User: The target is a bacterial YdhG-like domain-containing protein: MKEETIETYIQKFPENIQEILKRVREIILSCNTELEETIKYGIPTFILHGNLVHFAAYKKHLGFYPDPSGVEAFKDKLEGYTISKGGIQFLYTESIPYDLIAEITLFRVKENIEKAQKKSV

The starting binder is a nanobody: DVQLQESGGGSVQAGGSLTLSCTASGLTFSIALMGWYRQAPGKERELIATISDAGITDYKDSVQGRFIITRDNTGDNTKSTVTLQMNRLKPEDTAVYYCNTQDPDHQSETWGQGTRVTVSS

Predicted complex (target, then binder):
């Protein structure tokens, strides 16, 4: 098996899904210049002092995984979406809320930086 | 928590076929990636086939063209079943085969108990 990257992951999907995934990737990367890209759990994963966020393409929806703290912090803005403890579903047939994805990612960036600063004492 | 139930396996002569099955249950979302690993005597466990929720497959070169992985999710998405059809089996395919699921929501991996496959010359 070849080593997978976020680019090779995205390339496996239909063109309309690729466009969404590329945009999500770019939005997440724009939230902090030090993010590291990798694959964990078979899906695009972003690292900043540990796991930051993940995303995945499913048959009918985009899965976004900002950890339980990201879901909980934004629960009021997530009304109307299907959520789990650590994940959020965005249907492809509806508008993908790119600004909300950016907001949640920025929250997680701040959280991870603050946690790392407390450990460095 | 996700539970895995494996079935299939056994002994065949070279050139024969076997089918392995693995059902993941306890899902709240569809699992992003399911797959099969194998471990031959005295060797490291190796990933041989994966399938995403969207049906995208990947294979190790040594099984490409002989093994076929398929996935069926229940209509309510509480269960996912992955099947590995193994054709034109060779003695070097002799191993214990393990089902694996990767759950980005819980940031966890789940392993099956292992299913023995023996291919005699």
């Amino acid at each position: 098996m070849k080593e997978e990257t976020i680019e090779t992951y995205i390339q496996k999907f239909p063109e309309n899904i690729q466009e969404i995934l590329k945009r999500v990737r770019e939005i997440i990367l724009s939230c902090n210049t030090e993010l590291e890209e990798t694959i964990k759990y078979g899906i695009p994963t972003f690292i900043l002092h540990g796991n930051l966020v993940h995303f995945a393409a499913y048959k009918k929806h985009l899965g976004f995984y900002p950890d339980p703290s990201g879901v909980e912090a934004f629960k009021d803005k997530l009304e109307g979406y299907t959520i789990s403890k650590g994940g959020i579903q965005f249907l492809y047939t509806e508008s993908i809320p790119y600004d909300l994805i950016a907001e949640i990612t920025l929250f997680r960036v701040k959280e991870n930086i603050e946690k790392a600063q407390k450990k460095s004492v | 928590d996700v539970q895995l139930q494996e079935s299939g396996g056994g002994s065949v002569q070279a050139g024969g076929s076997l089918t392995l099955s693995c059902t993941a249950s306890g899902l709240t979302f569809s699992i992003a990636l399911m797959g099969w690993y194998r471990q031959a005597p005295g060797k490291e466990r190796e990933l041989i086939a994966t399938i995403s929720d969207a049906g995208i497959t990947d294979y190790k070169d040594s099984v490409q063209g002989r093994f076929i992985i398929t996935r069926d999710n229940t209509g309510d998405n509480t269960k996912s079943t992955v099947t590995l059809q193994m054709n034109r089996l060779k003695p070097e395919d002799t191993a214990v085969y393990y089902c694996n699921t990767q759950d980005p929501d819980h940031q966890s991996e789940t392993w099956g108990q292992g299913t023995r496959v023996t291919v005699s010359s």

Where do they meet?

Reply: Mostly along target loops and strands. Numbering each chain sequentially, without an antibody scheme, CDR1 lies against target Tyr58 and the region around Ser84, CDR2 reaches Met1, Lys12, Phe13 and Lys59, and CDR3 covers Tyr41, Tyr65 and Gly86. These structures and all binding effects, however believable, are computed rather than measured.

User: Tell me whether p.Leu33Met/p.Asp103Asn in the nanobody affects binding.

Reply: It seems to: predicted binding weakens. Methionine rests on target Gly42 as leucine does, and position 103 still grazes target Tyr41. Elsewhere, binder Gln107 loses a hydrogen bond to target Asn51 while binder Asp105 gains one to target Gly87, leaving no clear explanation.

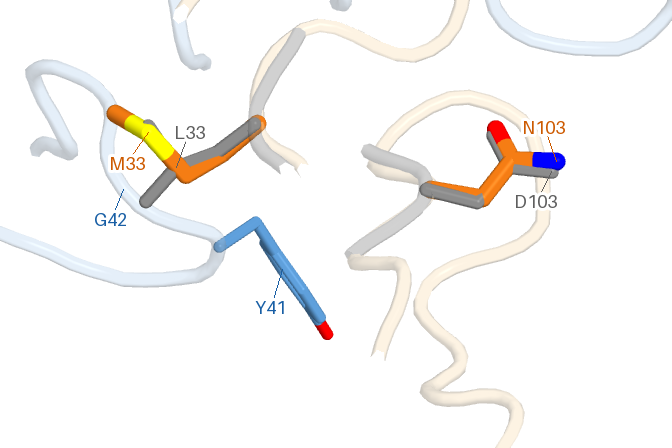
Mutations p.Leu33Met/p.Asp103Asn beside target Tyr41 and Gly42, with old side chains gray, new ones orange and target residues blue. Dashes in these pictures mark polar contacts in a single prediction; the text counts only contacts that most of the models share.

User: Is this binder improved by p.Phe29Leu/p.Asp103Gly?

Reply: It appears not; modelled binding worsens greatly. Binder Phe29 ordinarily nestles against target Tyr65, Ile83, Ser84, Gly87 and Gln89, but this variant cannot be placed reliably. Losing the ring or loosening CDR3 with glycine could be responsible.

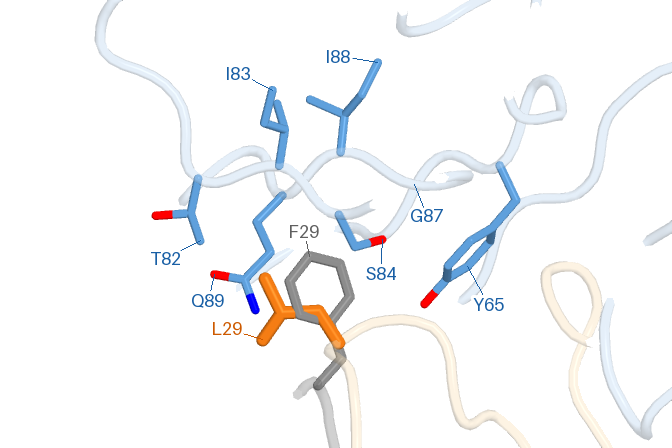
Mutation p.Phe29Leu near target Tyr65, Ile83 and Gln89.

User: Would p.Thr50Met/p.Asp58Phe make a stronger or weaker binder?

Reply: Much weaker, by prediction. Both original residues touch target Met1. Their larger, hydrophobic replacements may crowd it, though there is no dependable structure to check.

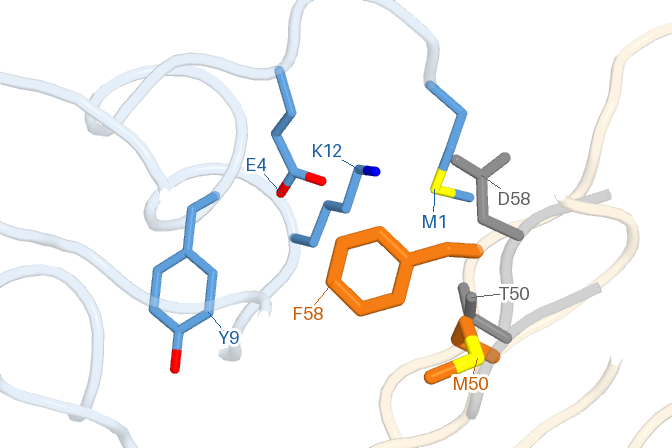
Mutations p.Thr50Met/p.Asp58Phe near target Met1 and Lys12.

User: Could p.Leu33Tyr/p.Asp105Gln give a tighter hold?

Reply: No, a far looser hold is expected, with uncertain placement. Binder Asp105 hydrogen-bonds to target Ser84 and the Gly86 backbone, which the longer glutamine might overshoot. Tyrosine may also be too bulky against target Gly42.

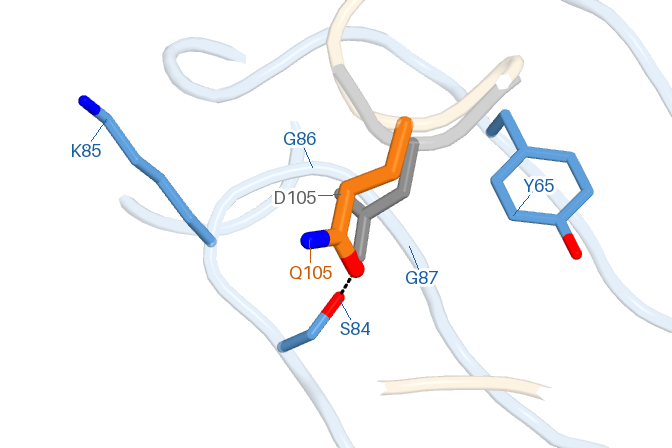
Mutation p.Asp105Gln near target Ser84 and Gly86.

User: Determine whether binding rises after p.Gln102Leu/p.Ser108Phe.

Reply: No, computed binding falls sharply, and no trustworthy arrangement emerges. Leucine's side chain cannot make hydrogen bonds like those from binder Gln102 to the backbone of target Tyr41 and Gly42. Phenylalanine meanwhile adds bulk where serine only brushes that tyrosine.

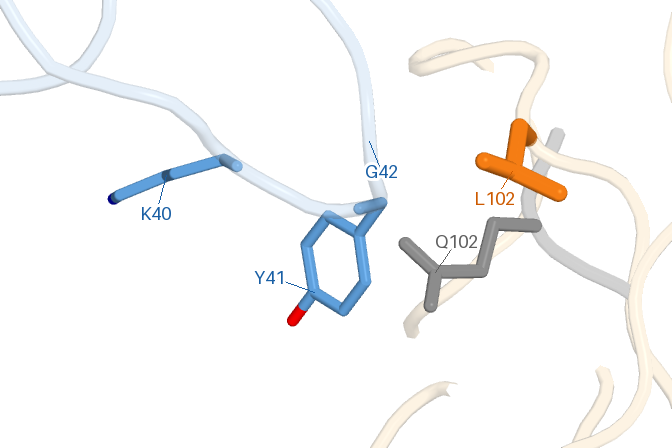
Mutation p.Gln102Leu near target Tyr41 and Gly42.

User: Tell me whether p.Phe29Leu/p.Asp105Gly affects binding.

Reply: It seems to: predicted binding weakens drastically, leaving the complex unresolved. The variant removes both an aromatic ring and a hydrogen-bonding side chain from around target Ser84, and either loss could matter.

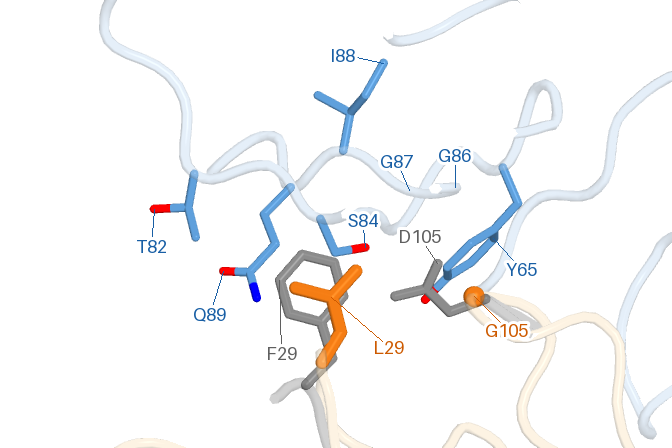
Mutations p.Phe29Leu/p.Asp105Gly near target Tyr65, Ser84 and Gly86.

User: Is the binder improved by p.Ile31Leu/p.Ala54Pro?

Reply: It appears so; modelled binding improves, and this variant becomes the baseline. Position 31 still skims target Tyr58. Proline trades alanine's packing against target Phe13 for light contact with Phe13, Ala57, Tyr58 and Lys59. Its rigidity may steady CDR2, but the contacts explain little, and neither mutation is tested alone.

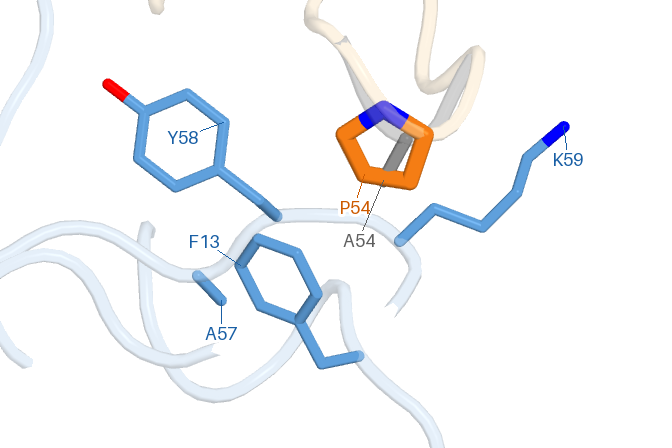
Mutation p.Ala54Pro near target Phe13, Tyr58 and Lys59.

User: With p.Ser52Asn/p.Ser108Thr added, would you call the binder stronger or weaker?

Reply: Stronger, by prediction, so both mutations join the baseline. Asparagine just reaches target Phe13, whereas binder Ser52 has no consistent partner, and position 108 remains at the edge of target Tyr41. Binder Pro54 now settles against target Lys59, so the benefit may be indirect.

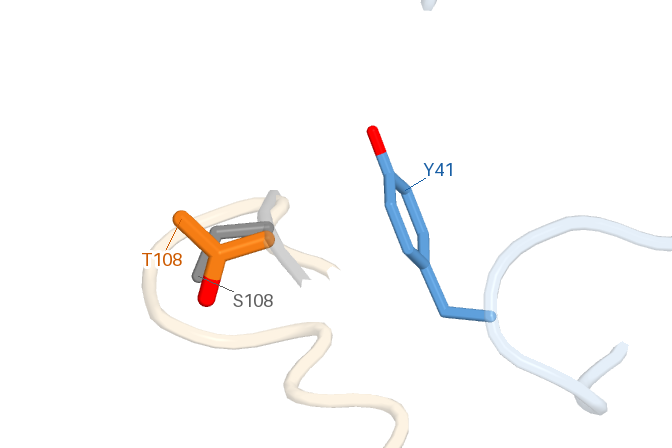
Mutation p.Ser108Thr near target Tyr41.

User: Could p.Ser30Arg/p.Pro104Tyr tighten the hold?

Reply: No, the expected hold is far looser. Tyrosine keeps proline's contacts with target Tyr41, Ile43 and Tyr65, even adding hydrogen bonds to His54 and Asp67. However, arginine largely gives up serine's contact with target Tyr58, and binder Gln107 loses its packing against target Tyr41 and its bond to Asn51. New bonds apparently need not compensate for disturbed neighbours.

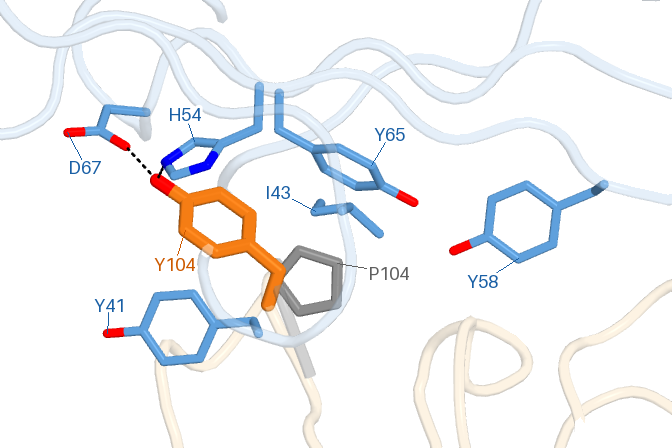
Mutation p.Pro104Tyr near target Tyr41, His54 and Asp67.

User: Determine whether binding rises after p.Phe29Val/p.Asp53Thr.

Reply: No, computed binding falls. In the baseline, binder Phe29 lies against target Thr82, Ile83, Ser84 and Gln89; valine, probably too short, makes no lasting contact. Threonine still meets target Tyr58 but lacks aspartate's hydrogen bond to the Lys59 backbone.

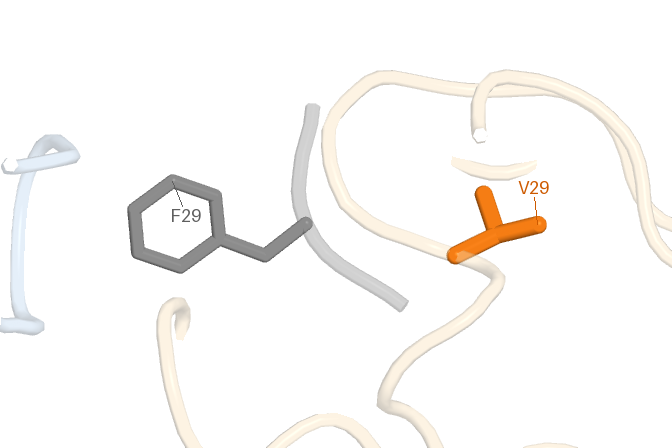
Mutation p.Phe29Val, with the old binder superimposed on the new pose.

User: Tell me whether p.Pro54Arg/p.Gln107Leu affects binding.

Reply: It seems to: predicted binding weakens severely, with no reliable docking position. Leucine cannot reproduce glutamine's hydrogen bonds to target Asn51 and Asp67, and arginine could put an unfavorable positive charge beside target Lys59.

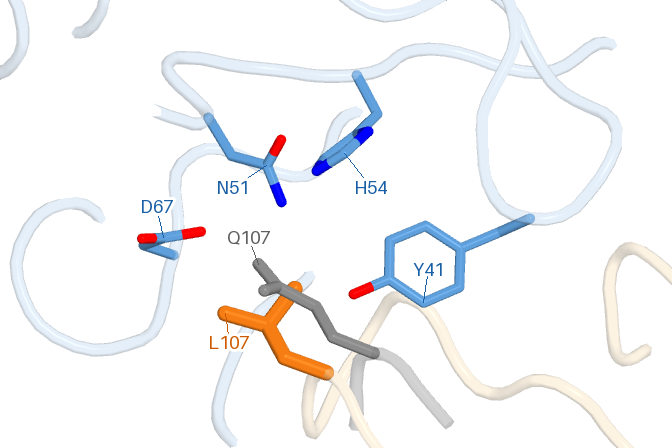
Mutation p.Gln107Leu near target Tyr41, Asn51 and Asp67.

User: Is the binder improved by p.Ser30Ala/p.Asp53Phe?

Reply: It appears not; modelled binding is much worse, and the geometry is uncertain. Both original residues are small, polar neighbours of target Tyr58. Phenylalanine may crowd that ring, and its side chain cannot hydrogen-bond to the target's Lys59 backbone.

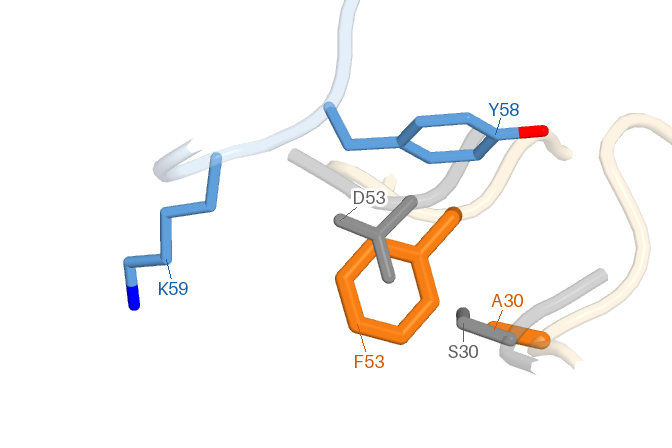
Mutations p.Ser30Ala/p.Asp53Phe near target Tyr58 and Lys59.

User: Would p.Gln102Gly/p.Asp103Gln leave the binder stronger or weaker?

Reply: Weaker, by prediction. Glycine retains little of glutamine's packing against target Tyr41, while position 103 stays peripheral. Binder Gln107 also stops packing against that tyrosine, and binder Asp105 loses its bond to target Gly86, suggesting that CDR3 loosens more widely.

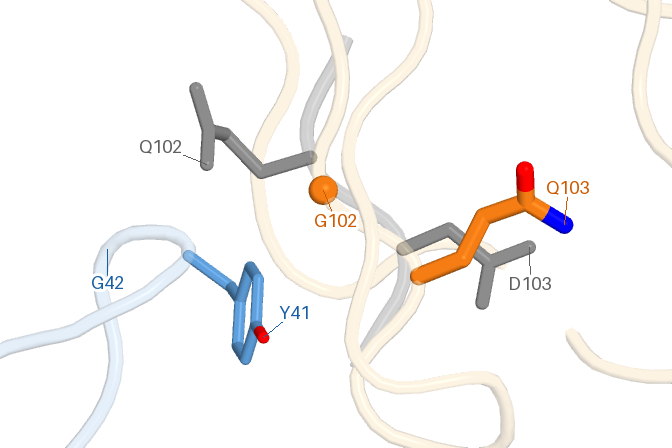
Mutations p.Gln102Gly/p.Asp103Gln near target Tyr41 and Gly42.

User: Could p.Asp103Gly/p.Asp105Tyr give a tighter hold?

Reply: No, a much looser one is expected. Tyrosine reaches target Asp67 and Pro68 and keeps the Gly86 bond, but loses Ser84 and Tyr65. The nanobody shifts, perhaps to accommodate the ring or because glycine relaxes the loop, and its Phe29 leaves target Thr82 and Ile83.

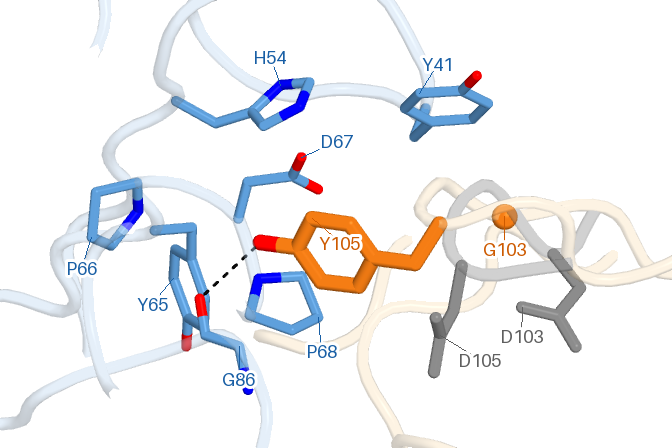
Mutations p.Asp103Gly/p.Asp105Tyr near target Tyr41, Asp67 and Gly86, with the old binder superimposed on the new pose.

User: Determine whether binding rises after p.Phe29Leu/p.Pro104Gly.

Reply: No, computed binding falls steeply, and no convincing complex forms. Glycine lacks the rigid ring that binder Pro104 sets against target Tyr41, Ile43 and Tyr65, while leucine probably covers the target's Ile83 patch less well than phenylalanine.

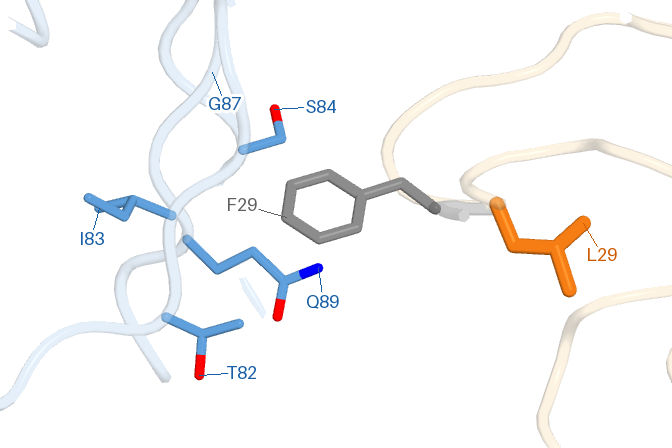
Mutation p.Phe29Leu near target Ile83 and Gln89, with the variant superimposed on the earlier design's pose.

User: Tell me whether p.Leu31Trp/p.Asp105Asn affects binding.

Reply: It seems to: predicted binding weakens greatly. Tryptophan, like leucine, only grazes target Tyr58. Asparagine keeps the bonds to target Ser84 and Gly86 and adds one to Gly87, though packing against Gly86 disappears, as does binder Pro54's against target Lys59. These modest changes hardly explain the drop; lost charge or added bulk might.

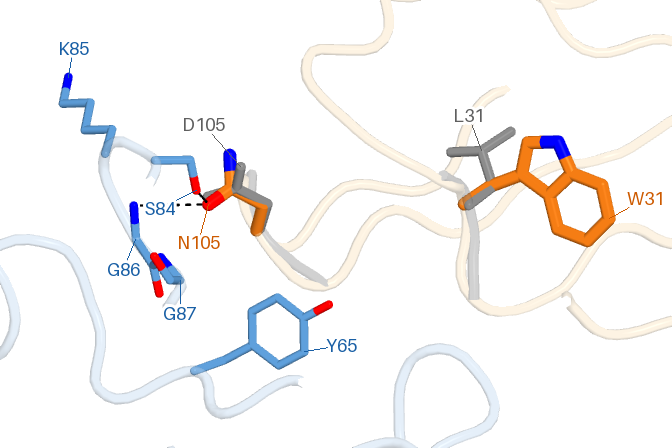
Mutations p.Leu31Trp/p.Asp105Asn, shown with target Tyr65, Ser84 and Gly86.

User: Is the binder improved by p.Phe29Ile/p.Asp58Val?

Reply: It appears not; modelled binding worsens. Isoleucine fails to engage the target patch around Ile83 that phenylalanine covers. Valine forfeits both the salt bridge that the baseline's Asp58 makes with target Lys12 and its contact with target Met1.

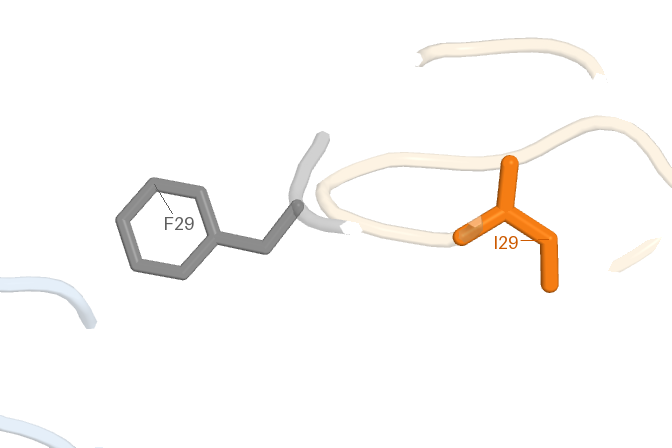
Mutation p.Phe29Ile, with the old binder superimposed on the new pose.

User: Which design comes out best?

Reply: The baseline carrying p.Ile31Leu/p.Ser52Asn/p.Ala54Pro/p.Ser108Thr, which is predicted to bind far better than the starting nanobody: DVQLQESGGGSVQAGGSLTLSCTASGLTFSLALMGWYRQAPGKERELIATINDPGITDYKDSVQGRFIITRDNTGDNTKSTVTLQMNRLKPEDTAVYYCNTQDPDHQTETWGQGTRVTVSS

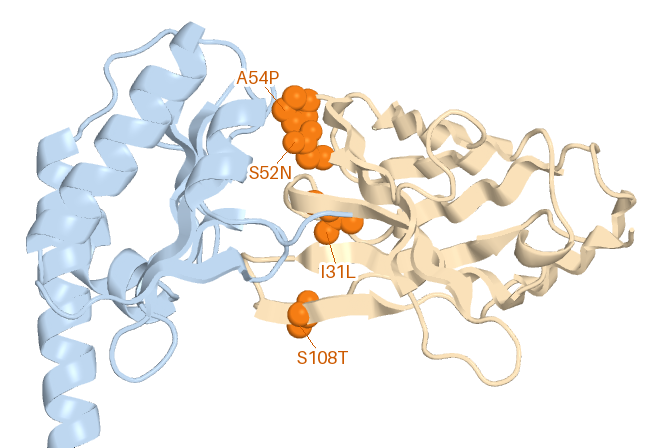
The whole final complex, with the target pale blue, the binder pale orange and side chains that differ from the start as orange spheres.

User: What does this target want from a binder?

Reply: The predictions favor an aromatic ring at binder position 29, against the target's Ile83 patch, and a compact proline at 104, among target Tyr41, Ile43 and Tyr65. They favor glutamines at 102 and 107 against target Tyr41, the latter also bonding to Asn51 and Asp67. Aspartate suits binder position 53 for the target's Lys59 backbone, 58 for its Lys12 charge, and 105 for its Ser84 and Gly86.

The predicted gains come from modest changes at the margins that preserve these anchors. Variants that shrink position 29, put glycine into CDR3, or replace polar contacts with bulky or hydrophobic groups all fare worse. Because every variant pairs two mutations, each preference for a single position remains an inference.